Biochemist: A phenylalanine on a loop stands out at this site on our target, a DUF3224 domain-containing protein.

The target sequence is: MRIQCEGWWQQEFLGKQAMEPLSLDFRDGAISGSGRDVVGPFTMTGMIREGSVAIDKQYVGQHSARYLGQFDGEGSMQGTWHIGTMTGPWMIYLRGKNAAGADVADVRIVGE

The starting nanobody is: EVQLVESGGGLVQAGGSLRLSCVASGITSPPLLMAWYRQPPGNERDWVATIFLGAIKYADSVKGRFTVSRDNAKNTLYLQMNSLEPEDTATYYCWDEERKIWGQGTLVTVSS

In silico complex, binder last:
């Protein structure tokens, strides 16, 4: 199930930084997708298991970050990102739209 | 053993330009969160700009006049300073936030 998402991450000195666009595919607990933010384009790969979220965010041709957090079961995921010893918060909202922009009936199933 | 070495400081007339370099050596991974600071004679060290990954934030006093850039292949952080004013006179330092290390500094003197 591919969903157009909204998200942000925060860093102490830069403040909140949007991830736009952000497109994620959820299948059998696996997460894959891509997006863009102020740093540049990136891919995401990861998992949801029992509400726990783990994502490897790879900036294309650059470094990667580890996103760890929780899915609330109602359309948002949130937690902390990690690069070495650096960390900060992130949030992703599952907007409930597929790749064609049509509403998805129930985003809660992405945690199943 | 990680070291930061600044260079490019010197004497310049008001309205002039200088480009500072900060070369990181002894590292096994790119410095991802770095900053420029400056210490005016007899004053505290003041924040100038921060670069996190590819995202940059400037102090209001230098915005529009100073530009940060980075060459990851050379592990070098740059500060391009334009439209220099006497109040820009300071020792300029680079800072690696992840490793908590300072460079030795490079003196910039702006004369009227």
């Amino acid at each position: 199930m591919r969903i157009q998402c909204e998200g942000w991450w925060q860093q102490e000195f830069l403040g909140k930084q949007a991830m736009e666009p952000l497109s994620l595919d959820f299948r059998d607990g696996a997460i894959s997708g891509s997006g863009r933010d102020v740093v540049g384009p990136f891919t995401m790969t990861g998992m949801i298991r029992e509400g726990s979220v783990a994502i490897d965010k790879q900036y294309v041709g650059q470094h990667s970050a580890r996103y760890l957090g929780q899915f609330d079961g109602e359309g948002s995921m949130q937690g902390t990102w990690h690069i070495g010893t650096m960390t900060g918060p992130w949030m992703i909202y599952l907007r409930g739209k597929n790749a064609a922009g049509a509403d998805v009936a129930d985003v809660r199933i992405v945690g199943e | 053993e990680v070291q930061l070495v600044e260079s490019g400081g010197g004497l310049v007339q008001a309205g002039g330009s200088l480009r500072l370099s900060c070369v990181a050596s002894g590292i096994t991974s790119p410095p991802l969160l770095m900053a420029w600071y400056r210490q005016p004679p007899g004053n505290e060290r003041d924040w100038v700009a921060t670069i996190f990954l590819g995202a940059i934030k400037y102090a209001d006093s230098v915005k529009g006049r100073f530009t940060v850039s980075r060459d990851n292949a050379k592990n070098t952080l740059y500060l391009q300073m334009n439209s220099l004013e006497p109040e820009d006179t300071a020792t300029y330092y680079c800072w690696d936030e992840e490793r908590k290390i300072w460079g030795q500094g490079t003196l910039v003197t702006v004369s009227s």

Numbering sequentially along each chain, rather than by an antibody scheme, how do they meet?

Structural biologist: All structures and binding outcomes here are computed, not measured. In the binder's CDR2, Phe52 lies against target Trp9, Gln11, Leu14, Trp81, Ile83 and Met86, while Leu53 meets target Val39, Tyr59, His63 and Ile83. CDR1 and CDR3 also reach target Met86.

Biochemist: What does Leu53→Ile do to the binder?

Structural biologist: Predicted affinity falls. Isoleucine moves the side-chain branch next to the backbone, which may fit poorly in this design, but the mutant has no reliable pose to confirm that.

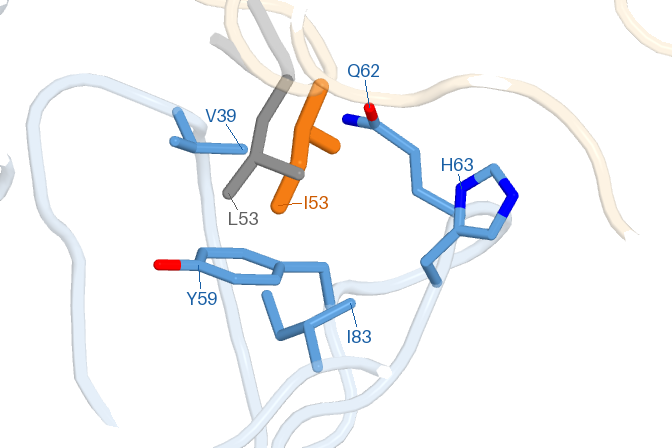
Leu53→Ile, with the old side chain gray, the new one orange, and target Val39, Tyr59, Gln62, His63 and Ile83 blue. Dashes in these pictures mark polar contacts in a single prediction; some don't hold up in repeat predictions, and the text doesn't count them.

Biochemist: And Phe52→Met?

Structural biologist: That substitution is expected to reduce affinity. No convincing complex emerges, but a flexible chain probably replaces a flat ring poorly beside the target's Trp9 and Trp81.

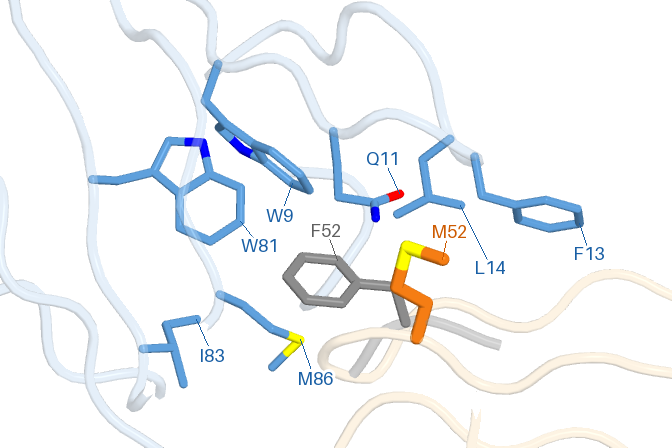
Phe52→Met beside target Trp9, Leu14, Trp81 and Met86.

Biochemist: What about Glu97→Trp + Glu98→Phe in CDR3?

Structural biologist: Predicted affinity drops. Originally, Glu97 grazes target Phe13 and Glu98 rests on target Met86. The mutant cannot be placed with confidence, and neither aromatic can be blamed alone. The starting design remains the running best.

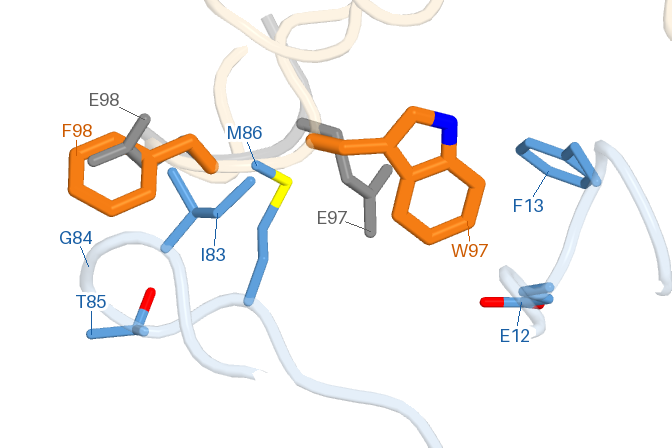
Glu97→Trp + Glu98→Phe near target Phe13, Thr85 and Met86.

Biochemist: How does Ile56→Thr fare?

Structural biologist: Predicted affinity is essentially unchanged. Either side chain at this CDR2 position only brushes target Leu14, so there is probably little to lose. Ile56 stays.

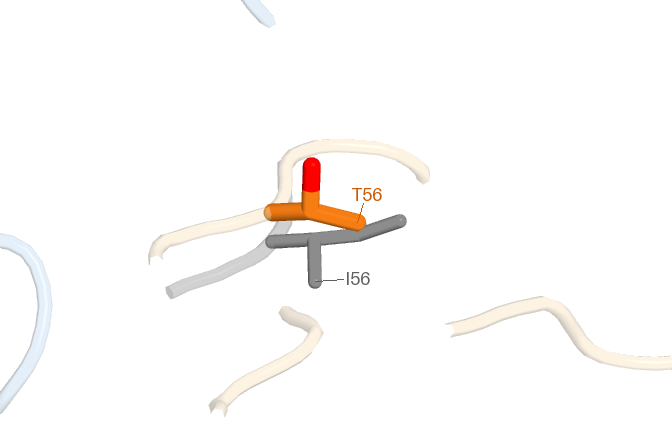
Ile56→Thr, with no target residue close enough to draw.

Biochemist: And Leu32→Val + Glu97→Gly?

Structural biologist: The pair is expected to enhance affinity and becomes the running best. In CDR1, the shorter Val32 keeps target Met86 and trades His63 for Ile83, while Gly97 gives up a marginal contact with target Phe13. Binder Phe52 loses its packing against target Ile83, as does binder Lys57 against Leu14. This mutant cannot tell us which substitution helps.

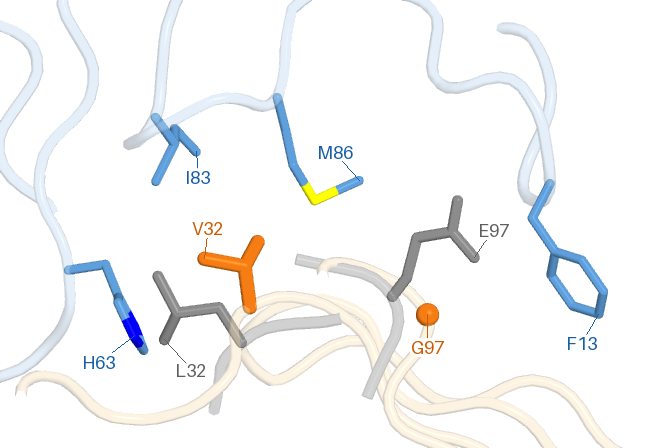
Leu32→Val + Glu97→Gly with target Phe13, His63, Ile83 and Met86.

Biochemist: On that background, what does Phe52→Pro do?

Structural biologist: Predicted affinity falls sharply, and no dependable pose remains. Proline removes the ring that lies against both target tryptophans, and its constrained backbone may also distort CDR2.

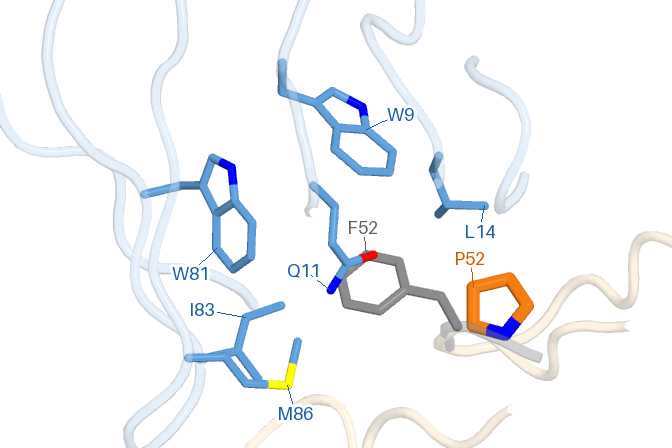
Phe52→Pro near target Trp9, Gln11, Leu14 and Trp81.

Biochemist: What happens with Leu53→Gly?

Structural biologist: Predicted affinity holds about level, so Leu53 stays. Glycine gives up leucine's packing and only skims target Val39, Gln62 and His63. However, binder Val32 picks up target His63 and binder Phe52 picks up Val39, which may compensate.

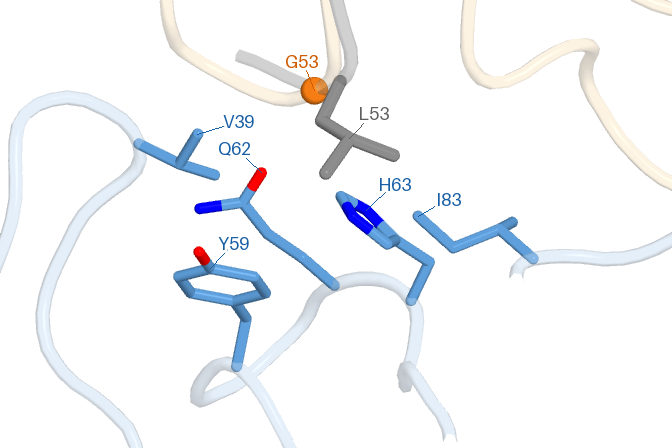
Leu53→Gly beside target Val39, Tyr59, Gln62 and His63.

Biochemist: And Phe52→Leu?

Structural biologist: It is expected to reduce affinity greatly, with no trustworthy pose. Leucine is hydrophobic too, so I infer that the patch around target Trp9 and Trp81 needs the size and flatness of an aromatic ring.

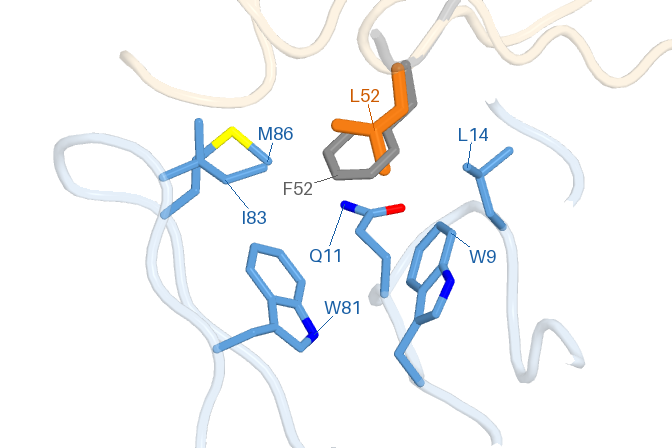
Phe52→Leu with target Trp9, Leu14, Trp81 and Met86.

Biochemist: What comes of Leu53→Ile + Glu98→Ser?

Structural biologist: There is little change in predicted affinity, and the pair is not kept. Ile53 retains target Val39, Tyr59 and His63 and exchanges Ile83 for Gln62, while binder Val32 gains His63. Ser98 only grazes target Thr85 and Met86, losing glutamate's packing on the latter. Gains and losses may cancel.

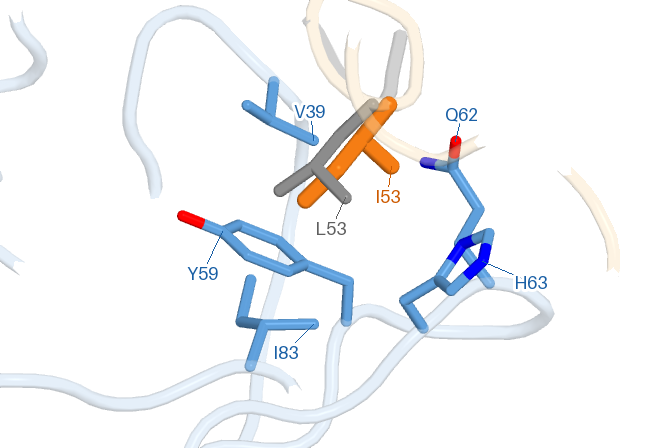
The Leu53→Ile substitution of this pair, near target Val39, Tyr59, Gln62 and His63.

Biochemist: How about Leu53→Ser?

Structural biologist: Predicted affinity drops steeply, and the binding arrangement is uncertain. Since glycine is tolerated, lost bulk alone cannot explain it. A hydroxyl may be costly to bury near target Val39 and Ile83, or serine may lack the flexibility that lets glycine adjust.

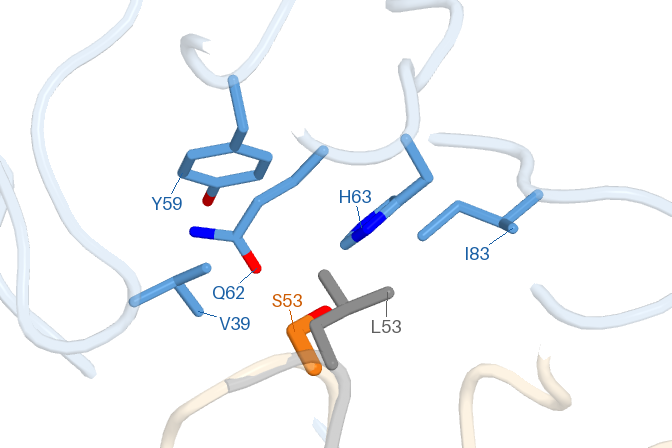
Leu53→Ser near target Val39, Tyr59, His63 and Ile83.

Biochemist: And Pro30→Ser in CDR1?

Structural biologist: Affinity is expected to stay much the same. Proline lightly touches target His63, whereas serine makes a backbone hydrogen bond to it. Binder Val32 also gains His63, and binder Lys57 bonds to the backbone of target Phe13. These extra contacts bring no clear benefit, so Pro30 stays.

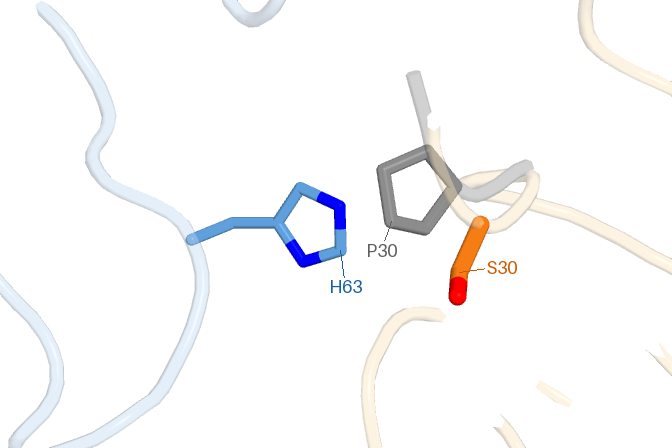
Pro30→Ser beside target His63.

Biochemist: What does Leu53→Ile do alone on the running best?

Structural biologist: Predicted affinity rises, and this mutant becomes the running best. Ile53 keeps leucine's target partners, Val39, Tyr59, His63 and Ile83, and adds Gln62. The same substitution is unfavorable in the starting design, so its value apparently depends on Val32, Gly97 or both. The result also suggests that Ser98 offsets the gain in the earlier pair.

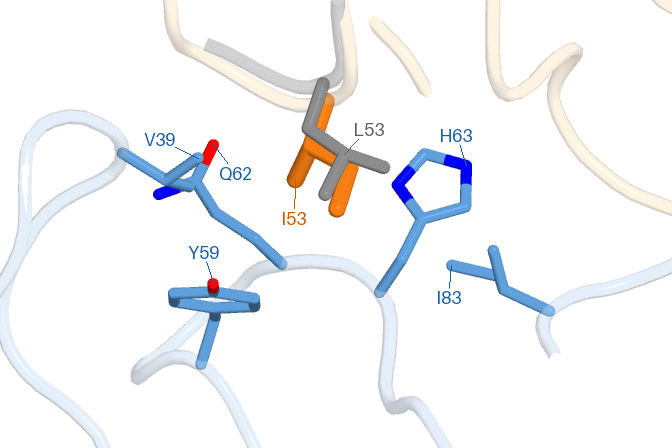
Leu53→Ile among target Val39, Tyr59, Gln62, His63 and Ile83.

Biochemist: And Val32→Leu?

Structural biologist: That reversion is expected to reduce affinity. Leu32 contacts target His63 instead of Ile83, and binder Ile53 loses target Tyr59, Gln62 and His63, although binder Lys57 regains Leu14. The longer side chain may compete with Ile53 around His63, which would also explain the first mutant. Val32 stays.

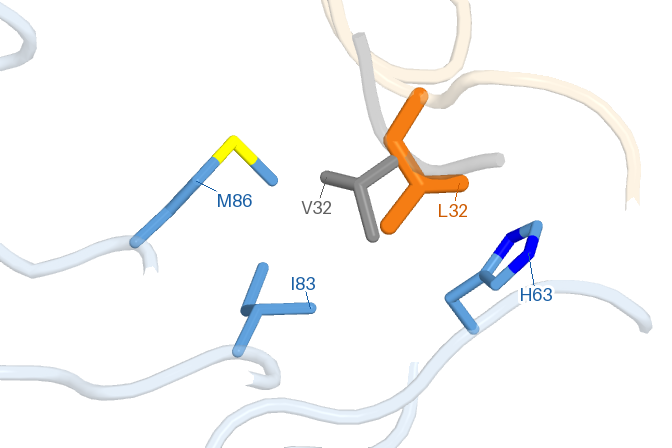
Val32→Leu with target His63, Ile83 and Met86.

Biochemist: What about Glu98→His?

Structural biologist: Predicted affinity falls. Histidine still lies against target Met86 and adds a hydrogen bond to Thr85, so the contacts don't explain the loss. Glutamate's charge might matter, but that is conjecture.

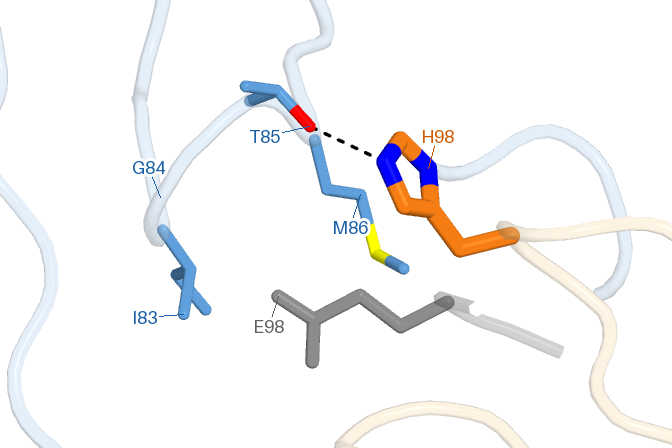
Glu98→His near target Ile83, Thr85 and Met86.

Biochemist: How does Gly54→Trp + Glu98→Asn fare?

Structural biologist: A large fall in affinity is predicted. In CDR2, Gly54 makes a backbone hydrogen bond to target Gln62. Trp54 both bonds to and packs against that residue, but binder Ile53 loses contact with it. Asn98 keeps target Met86. Tryptophan may crowd the loop, though the two effects cannot be separated.

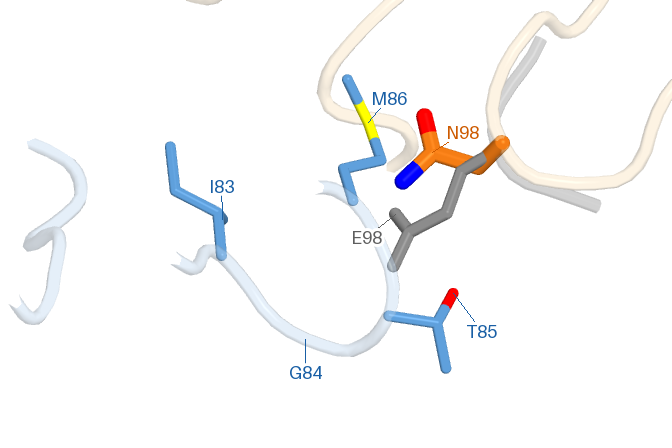
The Glu98→Asn substitution of this pair, near target Ile83, Thr85 and Met86.

Biochemist: And Thr50→Val?

Structural biologist: It is expected to enhance affinity and is kept. In the running best, CDR2's Thr50 has no stable target contact, whereas Val50 packs against target Phe13. Swapping a hydroxyl for a methyl plausibly suits that ring. Binder framework Trp47 also gains Phe13, and binder Lys57 bonds to its backbone, although Ile53 loses target Ile83.

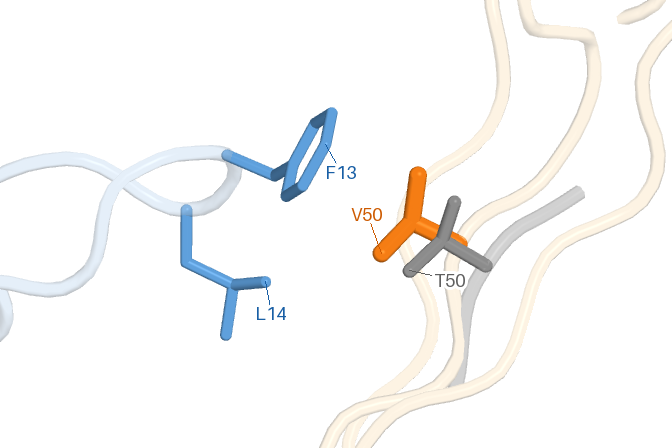
Thr50→Val beside target Phe13 and Leu14.

Biochemist: Which design is best overall?

Structural biologist: The one carrying Leu32→Val + Thr50→Val + Leu53→Ile + Glu97→Gly. Its predicted affinity is far above the start's, and its interface is modelled with confidence.

Its sequence is: EVQLVESGGGLVQAGGSLRLSCVASGITSPPVLMAWYRQPPGNERDWVAVIFIGAIKYADSVKGRFTVSRDNAKNTLYLQMNSLEPEDTATYYCWDGERKIWGQGTLVTVSS

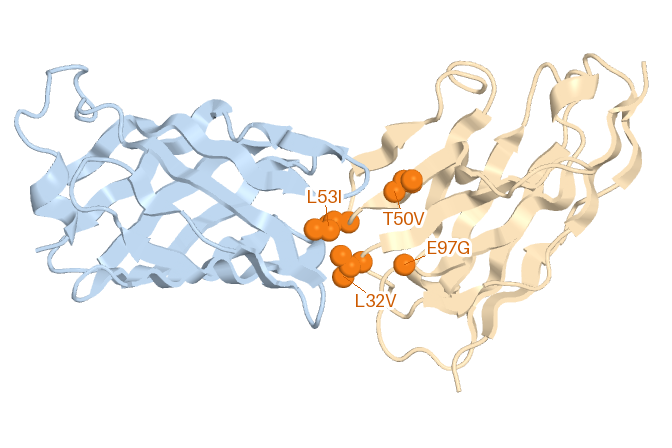
The whole final complex, with the target pale blue, the binder pale orange and side chains that differ from the start as orange spheres.

Biochemist: So what does this target want from a binder?

Structural biologist: The predictions favor a closely fitted, largely hydrophobic interface centered on CDR2. Binder position 52 wants phenylalanine against target Trp9 and Trp81. Position 53 does best with isoleucine against target Val39, Tyr59, Gln62 and His63, provided position 32 is a compact valine. The target's loop residue Phe13 favors nonpolar valine at binder position 50, alongside binder Leu33, Trp47 and Trp95. Glutamate remains the preferred choice at 98, against target Met86, while binder Pro30, Gly54 and Lys57 supply hydrogen bonds.

The predictions argue against methionine, leucine or proline at 52, serine at 53, histidine at 98, and the pairs Trp97 with Phe98 and Trp54 with Asn98. They also favor judging neighboring positions together, since an added contact need not help and a substitution that hurts in one background can help in another.